The starting design is an antibody Fv modelled against a DUF1902 domain-containing protein from Methylococcaceae. Every structure and binding outcome here comes from computation, with no experimental measurement. Residues are numbered sequentially along the target, the heavy chain (HC) and the light chain (LC).

Target: MNQPLKISAQWDEEAHVWVATSNDVAGLAIEASTIDGLIERLKIVIPELMALNHQELTGDELPFMLDGFMTTRTHAH

Starting design: VH: EVQLQQSGADLVKPGASVKLSCTASGFSITDYLMHWVKQRPEQGLEWIGRINPELDSIKYDPKFQGKATITTDTSSNTAYLQLSSLTSEDTAVYYCASSPQAMPGLLQYWGQGTSVTVSS VL: DIQMTQSPASLSASVGETVTITCRASGNIEGQLAWYQQKQGKSPQLLVYSASYLMDGVPSRFSGSGSGTQYSLKINSLQPEDFGSYYCQHNYTYILTFGGGTKLEIK

Structure prediction before any mutation:
């Protein structure tokens, strides 16, 4: 039984991108301009990075959860 | 063959600016992060910053904020480092390096370095 | 910012000896550490990533280890081509920081 990998997403104000990191996937630090783009990139990168790090993969699927936040603003008028 | 080719050595006066180039062959810079690293004579390596050319996202070490400006031209597959208000402390060899976007701290490919000498 | 303290600053050894270089981080970097070799007059070359994984083509006499704040590069049975400078580097905070370097010289 696999618990989902915990992925954190944070908006980087200086670089204007979402950044995904994880304590469960060593060295993960990928960027994308949108959350949807970040998720699609994670689906590709997570298995590759875990294989490069010799992390054990169990089961046919690799579930992950994405937790994050953004502060933004809008015009009052 | 993967290669990062840097511009040639520069001798510049204090207070001037210089712009260094780093042209990639064998890969597109939009698939990588492009980094700049400083090495003063007989000193260690200092990371200046990097750009993700795909997203135009840039990060600098705080020590180089205002000193360094990193840009790219994706049509020529080239990254640039501009150094402003040069002083003798800017005399160094400057390397470009590239990292895979999946492992952005992994400086996999390195250019040959560009020597910048600041003298009056 | 997380500081990297690399030791020793210089080291003399003979061919065939085993040496160990250490890096200490001022905070937990969770294995996000790389090792680079720089031979005299050349660009740095990546040897080890994620603390312990060797780049393709790096001889097995190199090994990286460590976790948390303490990391080491061990070179077994030194060869003439191993002499040069070695640097550790982290990217845990998205600002890459190098250690001060270790000059490995032939005795």
């Amino acid at each position: 039984m696999n618990q989902p990998l915990k992925i954190s997403a944070q908006w980087d104000e200086e670089a204007h991108v979402w950044v995904a990191t994880s304590n469960d996937v060593a060295g993960l630090a990928i960027e994308a301009s949108t959350i949807d783009g970040l998720i699609e990139r994670l689906k590709i990168v997570i298995p590759e990075l875990m294989a490069l790090n010799h992390q054990e993969l169990t089961g046919d699927e690799l579930p992950f959860m994405l937790d994050g936040f953004m502060t933004t603003r809008t015009h009052a008028h | 063959e993967v290669q990062l080719q840097q511009s040639g050595a520069d001798l510049v006066k204090p207070g001037a600016s210089v712009k260094l180039s780093c042209t990639a062959s064998g890969f597109s810079i939009t698939d990588y992060l492009m980094h700049w690293v400083k090495q003063r004579p007989e000193q260690g390596l200092e990371w200046i910053g990097r750009i993700n050319p795909e997203l135009d996202s840039i990060k600098y070490d705080p020590k180089f904020q205002g000193k360094a400006t990193i840009t790219t031209d994706t049509s020529s597959n080239t990254a640039y480092l501009q150094l402003s208000s040069l002083t003798s402390e800017d005399t160094a060899v400057y390397y470009c390096a590239s990292s895979p976007q999946a492992m952005p701290g992994l400086l996999q490919y390195w250019g040959q370095g560009t020597s910048v000498t600041v003298s009056s | 910012d997380i500081q990297m303290t690399q030791s020793p600053a210089s080291l003399s050894a003979s061919v065939g000896e085993t040496v160990t270089i250490t890096c200490r981080a001022s905070g937990n970097i969770e294995g996000q550490l790389a090792w680079y070799q720089q031979k005299q007059g050349k660009s740095p070359q990546l040897l080890v990533y994620s603390a312990s994984y060797l780049m393709d083509g790096v001889p097995s006499r190199f090994s990286g280890s460590g976790s948390g704040t303490q990391y080491s590069l061990k070179i077994n049975s030194l060869q003439p081509e191993d002499f040069g400078s070695y640097y550790c580097q982290h990217n845990y905070t998205y600002i890459l920081t190098f250690g001060g370097g270790t000059k490995l010289e032939i005795k």

CDR-H2 supplies the salt bridges: HC R50 pairs with target E31, HC E54 with target R41, and HC K59 with target D12 and E14. CDR-H3 lies against target A29 and the helical residues V45, L49 and L52. LC Y49, S50 and Y53 gather around target L52 and N53, while LC Y94 rests on target V19.

## Variant 1

HC R50Y comes out behind in the prediction. The CDR-H2 arginine forms a salt bridge with target E31, which a neutral tyrosine cannot reproduce. The variant cannot be placed reliably on the target, so its contacts are unknown.

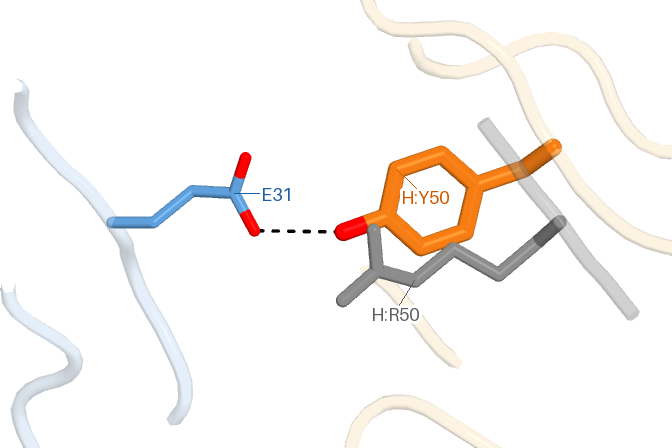
HC R50Y near target E31, with the old side chain gray, the new one orange and the target blue. The close-ups each come from a single predicted structure, whose polar contacts are dashed; the discussion ignores those that don't recur across predictions.

## Variant 2

HC R50N also reduces predicted binding. Asparagine is polar but short and uncharged, and the binding mode is again uncertain. Both results suggest that target E31 needs a positive partner here.

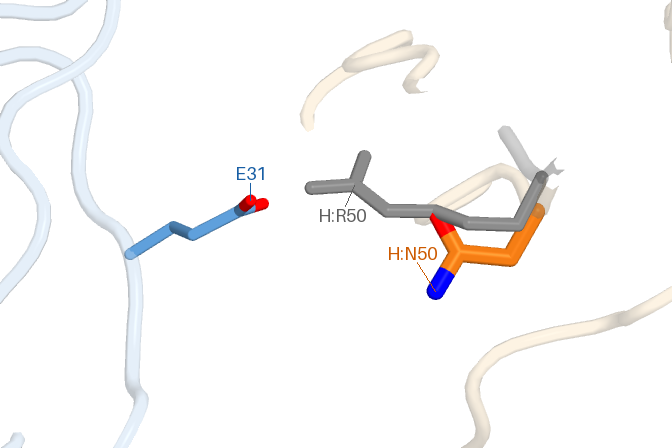
HC R50N near target E31.

## Variant 3

HC N52R/E54L with LC Y53N is predicted to be deleterious. The original residues provide, respectively, a hydrogen bond to target E31, a salt bridge with target R41, and contacts with target N53 and H54. No trustworthy placement emerges, and the loss cannot be assigned to one substitution.

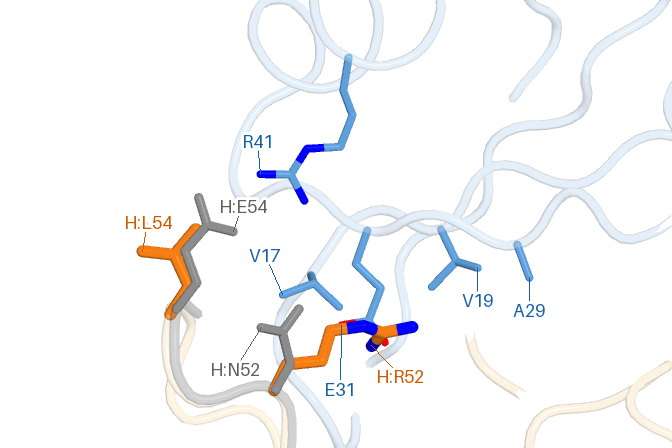
HC N52R/E54L laid onto the earlier design's pose, with target V17, V19, A29, E31 and R41.

## Variant 4

With HC G105L, computed binding goes up. Neither residue touches the target consistently at this CDR-H3 position, but nearby HC A102 gains a backbone hydrogen bond with target A29 and contact with target I30. LC S50 loses its hydrogen bond to target N53. Leucine may act indirectly, by restricting a loop that glycine leaves flexible. This becomes the working design.

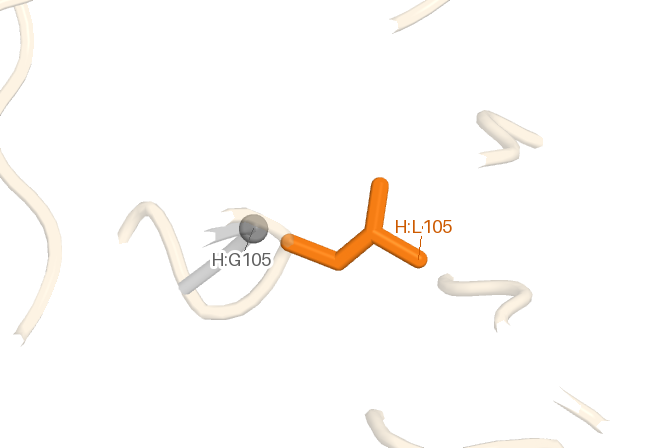
HC G105L, with no target residue close enough to be drawn.

## Variant 5

HC P104A comes out far ahead in the prediction. Alanine keeps proline's contact with target A29 and adds a backbone hydrogen bond to it. Proline has no amide hydrogen to donate, so replacing it plausibly lets CDR-H3 pair better with this target strand. Elsewhere, HC S57 switches its hydrogen bond from target E31 to the backbone of target A15, and the HC Y60 backbone bonds to target E14. The substitution is carried forward.

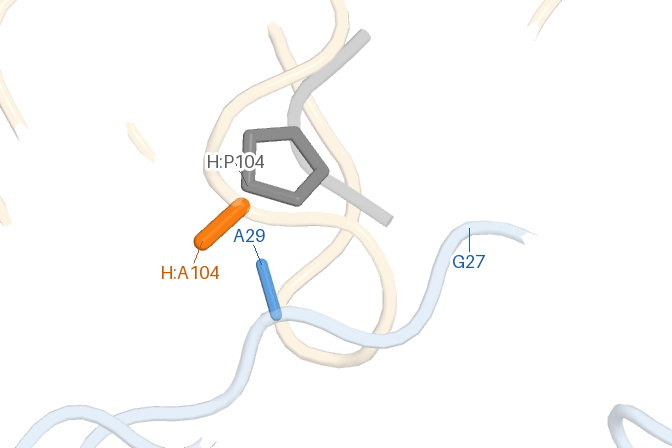
HC P104A with target G27 and A29.

## Variant 6

Predicted binding is reduced by HC I58F/L105S with LC Y53I. HC position 58 stays peripheral. HC L105 now lies against target A29, which serine hardly reaches. In CDR-L2, isoleucine gives up most of tyrosine's contact with target A26, N53 and Q55. Thinner packing at either site could explain the decline.

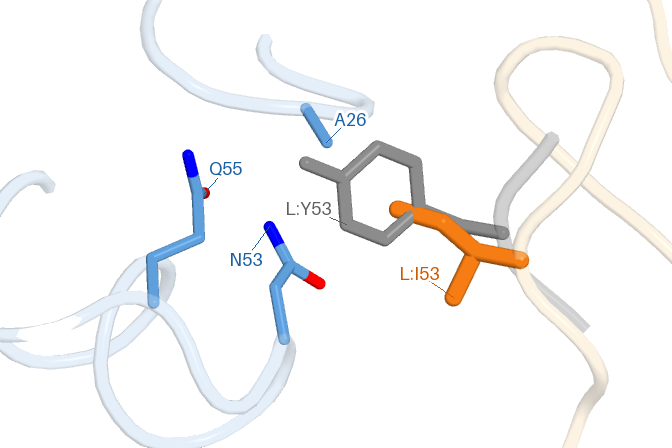
LC Y53I with target A26, N53 and Q55.

## Variant 7

HC R50K/L55T with LC Y94F comes out behind in the prediction. Lysine preserves the salt bridge with target E31, and phenylalanine preserves the contacts with target Q10 and V19. The clearest change is in CDR-H2, where leucine covers target V17, E31 and A32 and threonine only grazes the first two. That makes HC L55T a likely contributor, though it is not isolated.

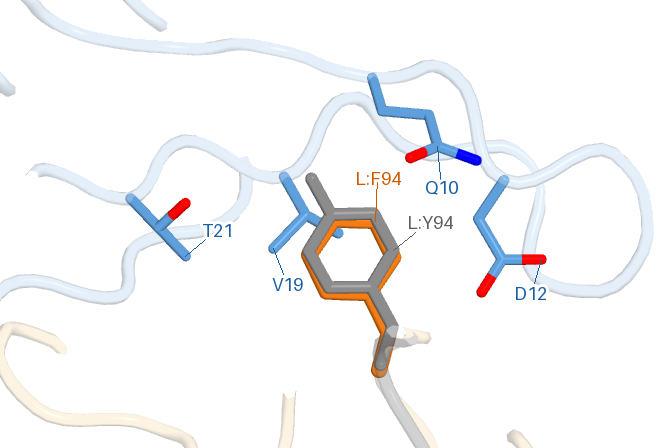
LC Y94F with target Q10, D12, V19 and T21.

## Variant 8

LC Q32R/N91T/Y94R improves predicted binding. In CDR-L1, R32 hydrogen-bonds to target T21 and N23, which glutamine scarcely reaches. In CDR-L3, R94 keeps tyrosine's contacts with target Q10 and V19, adding a hydrogen bond to the former and a salt bridge with target D12. Arginine's long stem and charged tip seem well suited to this mixed surface. LC position 91 has no lasting contact before or after. The individual contributions are unresolved, and all three join the working design.

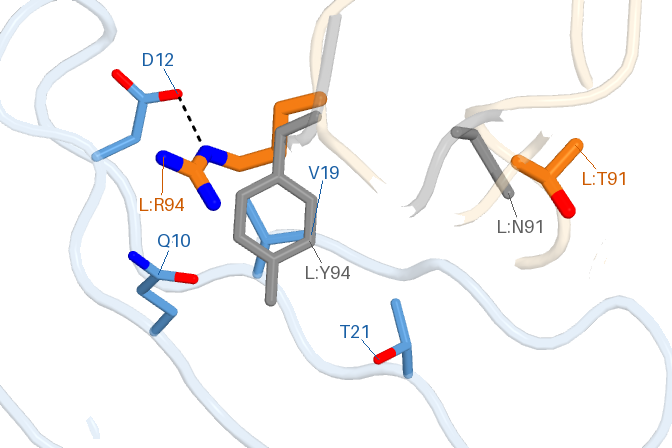
LC N91T/Y94R with target Q10, D12, V19 and T21.

## Variant 9

Computed binding goes down with HC E54Y/K59R and LC E30Y. HC Y54 trades the salt bridge with target R41 for packing against it. HC R59 keeps lysine's salt bridges with target D12 and E14 and also touches target A15. In CDR-L1, tyrosine loses glutamate's hydrogen bond to target N23, one possible cost.

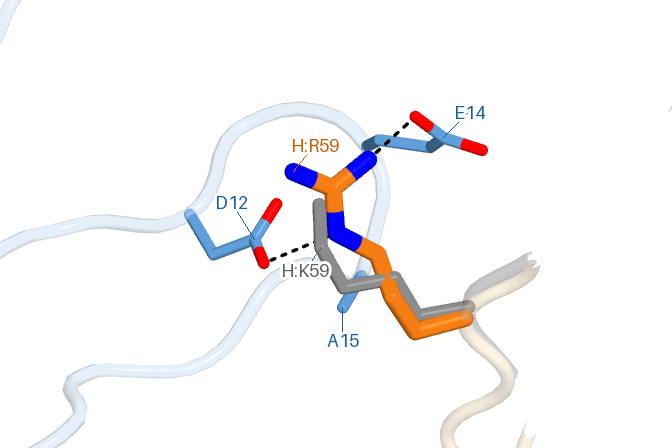
HC K59R with target D12, E14 and A15.

## Variant 10

HC E54Y alone is predicted to be neutral. Tyrosine again lies against target R41, and HC Q101 gains a hydrogen bond to that arginine, perhaps compensating for the missing salt bridge. The previous decline therefore probably involves HC K59R, LC E30Y or both. The working design keeps HC E54.

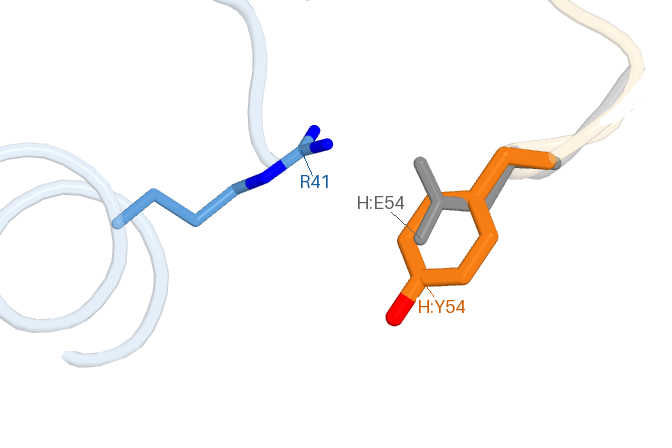
HC E54Y with target R41.

## Variant 11

HC E54D/L55R/L105F leaves predicted binding essentially unchanged. Aspartate maintains the salt bridge with target R41. HC R55 gives up leucine's packing and brings a positive charge near that same arginine, while HC F105 extends its contact from target A29 to V19 and T21. A gain may be offsetting a loss, and none of the three is retained.

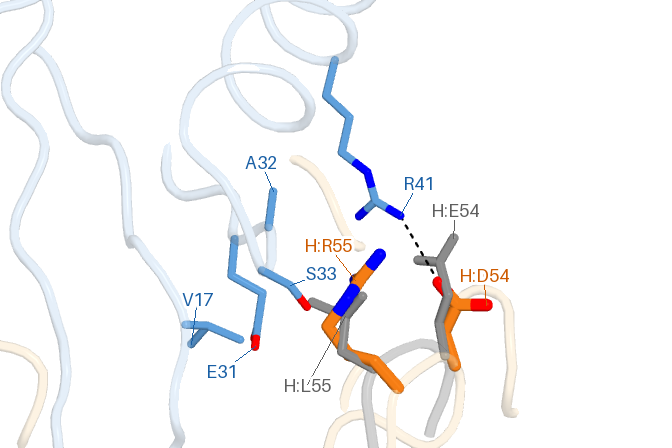
HC E54D/L55R with target V17, E31, A32, S33 and R41.

## Variant 12

HC L55E with LC E30N/R94L is predicted to be deleterious. HC E55 looks well accommodated: it still touches target V17 and A32, bonds to the target S33 backbone and pairs with target R41. However, LC N30 loses the hydrogen bond to target N23, and LC L94 loses the polar links to target Q10 and D12. The LC losses may outweigh the new HC contacts.

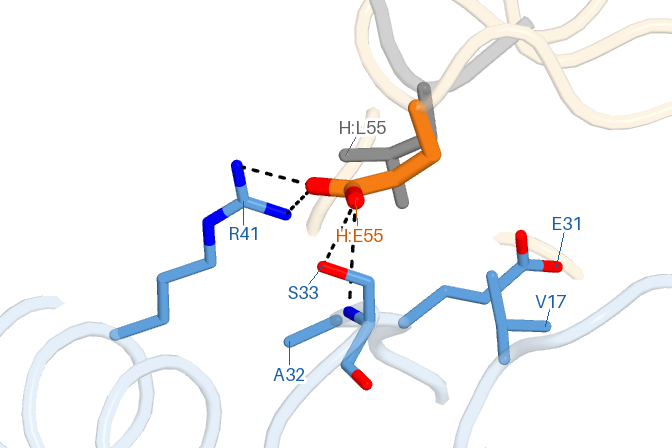
HC L55E with target V17, E31, A32, S33 and R41.

## Variant 13

LC S50Q comes out about level in the prediction. Glutamine keeps this CDR-L2 position against target A26 but drops serine's hydrogen bond to the target G27 backbone, which appears dispensable. Serine stays in the working design.

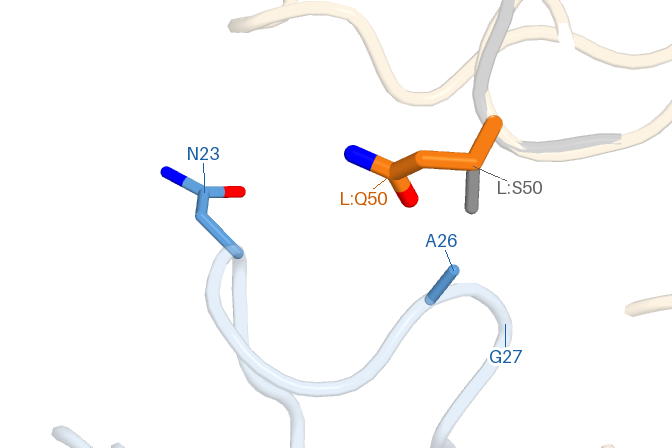
LC S50Q with target N23, A26 and G27.

## Variant 14

Computed binding goes down sharply with HC L55D/L105A and LC R94S. HC D55 replaces leucine's packing with a negative charge near target E31, and HC A105 has little contact with target A29. LC S94 hydrogen-bonds to target D12 but loses the salt bridge and the contacts with target Q10 and V19. Three shortened side chains and likely charge repulsion could together explain the large drop.

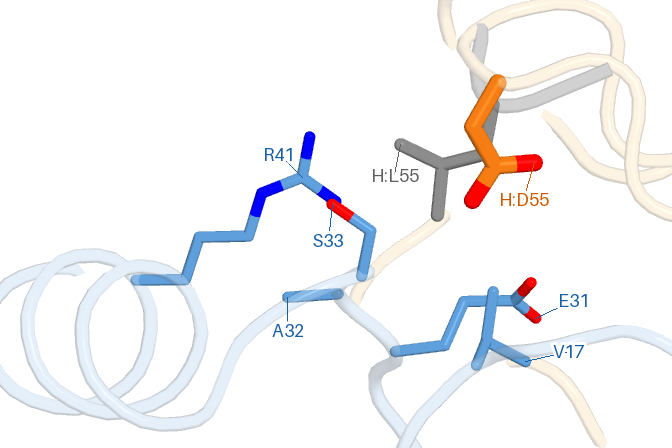
HC L55D with target V17, E31, A32, S33 and R41.

## Variant 15

Predicted binding is reduced with HC L33H and LC R32Q/R94L. In CDR-H1, histidine makes closer contact with target E31 than leucine does. LC Q32 loses the hydrogen bonds to target T21 and N23, and LC E30 also lets go of the latter. LC L94 still covers target Q10, D12 and V19 but cannot bond to their side chains, suggesting that the arginines offer more than bulk.

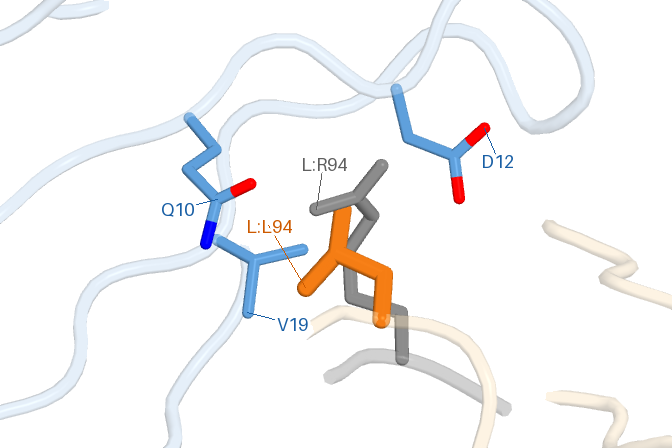
LC R94L with target Q10, D12 and V19.

## Variant 16

HC L106I is predicted to be neutral. This CDR-H3 leucine only brushes target G27, and isoleucine makes no persistent contact, so little seems to be at stake. Leucine is kept.

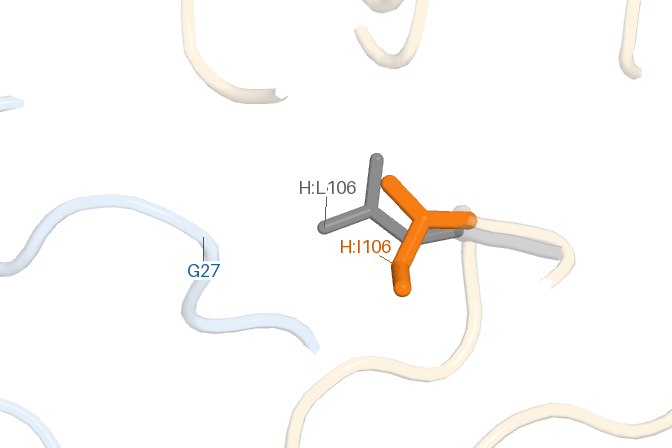
HC L106I with target G27.

## Variant 17

With LC Y49F, predicted binding is about the same. The framework ring still rests against target A26, G27 and N53, losing only its hydrogen bond to the last. The hydroxyl seems to add little, and the working design is unaltered.

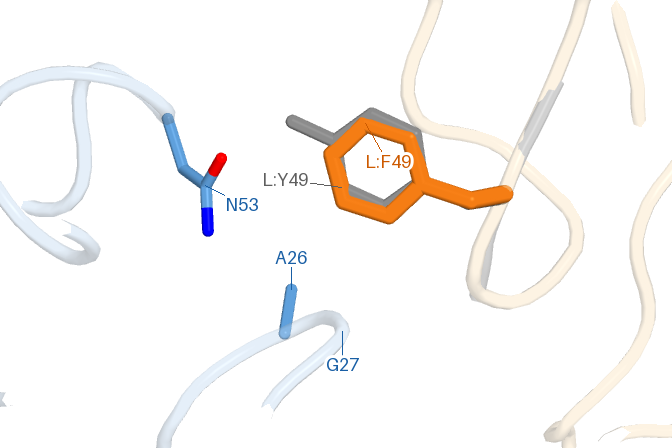
LC Y49F with target A26, G27 and N53.

## Variant 18

LC E30K leaves computed binding roughly unchanged. Glutamate hydrogen-bonds to target N23, and lysine does so through its backbone. The sign of the charge apparently matters little beside this neutral partner. The substitution is not adopted.

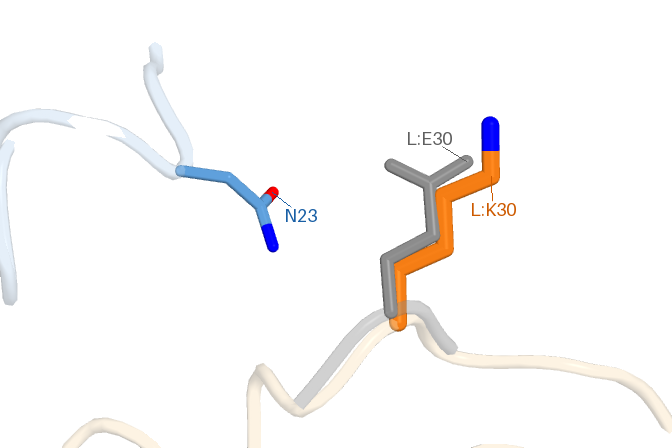
LC E30K with target N23.

## What the target favors

The best design is variant 8, which combines HC P104A/G105L with LC Q32R/N91T/Y94R and comes out far ahead of the start in predicted binding, with a confidently modelled interface.

Final design: VH: EVQLQQSGADLVKPGASVKLSCTASGFSITDYLMHWVKQRPEQGLEWIGRINPELDSIKYDPKFQGKATITTDTSSNTAYLQLSSLTSEDTAVYYCASSPQAMALLLQYWGQGTSVTVSS VL: DIQMTQSPASLSASVGETVTITCRASGNIEGRLAWYQQKQGKSPQLLVYSASYLMDGVPSRFSGSGSGTQYSLKINSLQPEDFGSYYCQHTYTRILTFGGGTKLEIK

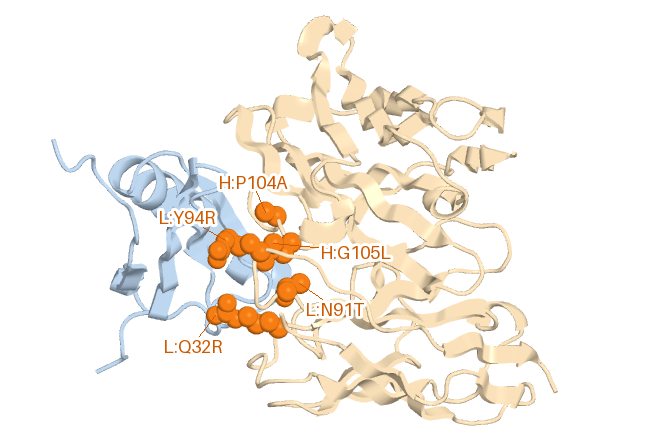
The final complex, with the target pale blue, the binder pale orange and side chains that differ from the start as orange spheres.

The predictions favor a CDR-H3 that pairs its backbone with target A29 through HC A102, M103 and A104 while covering target V45 and L49. Alanine is preferred to proline at HC 104, and a sizeable hydrophobic residue suits HC 105.

They also favor positive partners for the target's acidic residues: HC R50 for E31, HC K59 for D12 and E14, and LC R94 for D12. LC R32 supplies long-reaching hydrogen bonds to target T21 and N23. Leucine at HC 55 and aromatic rings at LC 49 and 53 provide packing. HC 54, HC 106, LC 49 and LC 50 tolerate the single substitutions tried, as LC 30 tolerates lysine.

The clearest thing to avoid is removing the positive charge at HC 50. The predictions also disfavor shortening HC 55, HC 105 or the two LC arginines, and placing aspartate beside target E31, although that evidence comes largely from combined substitutions.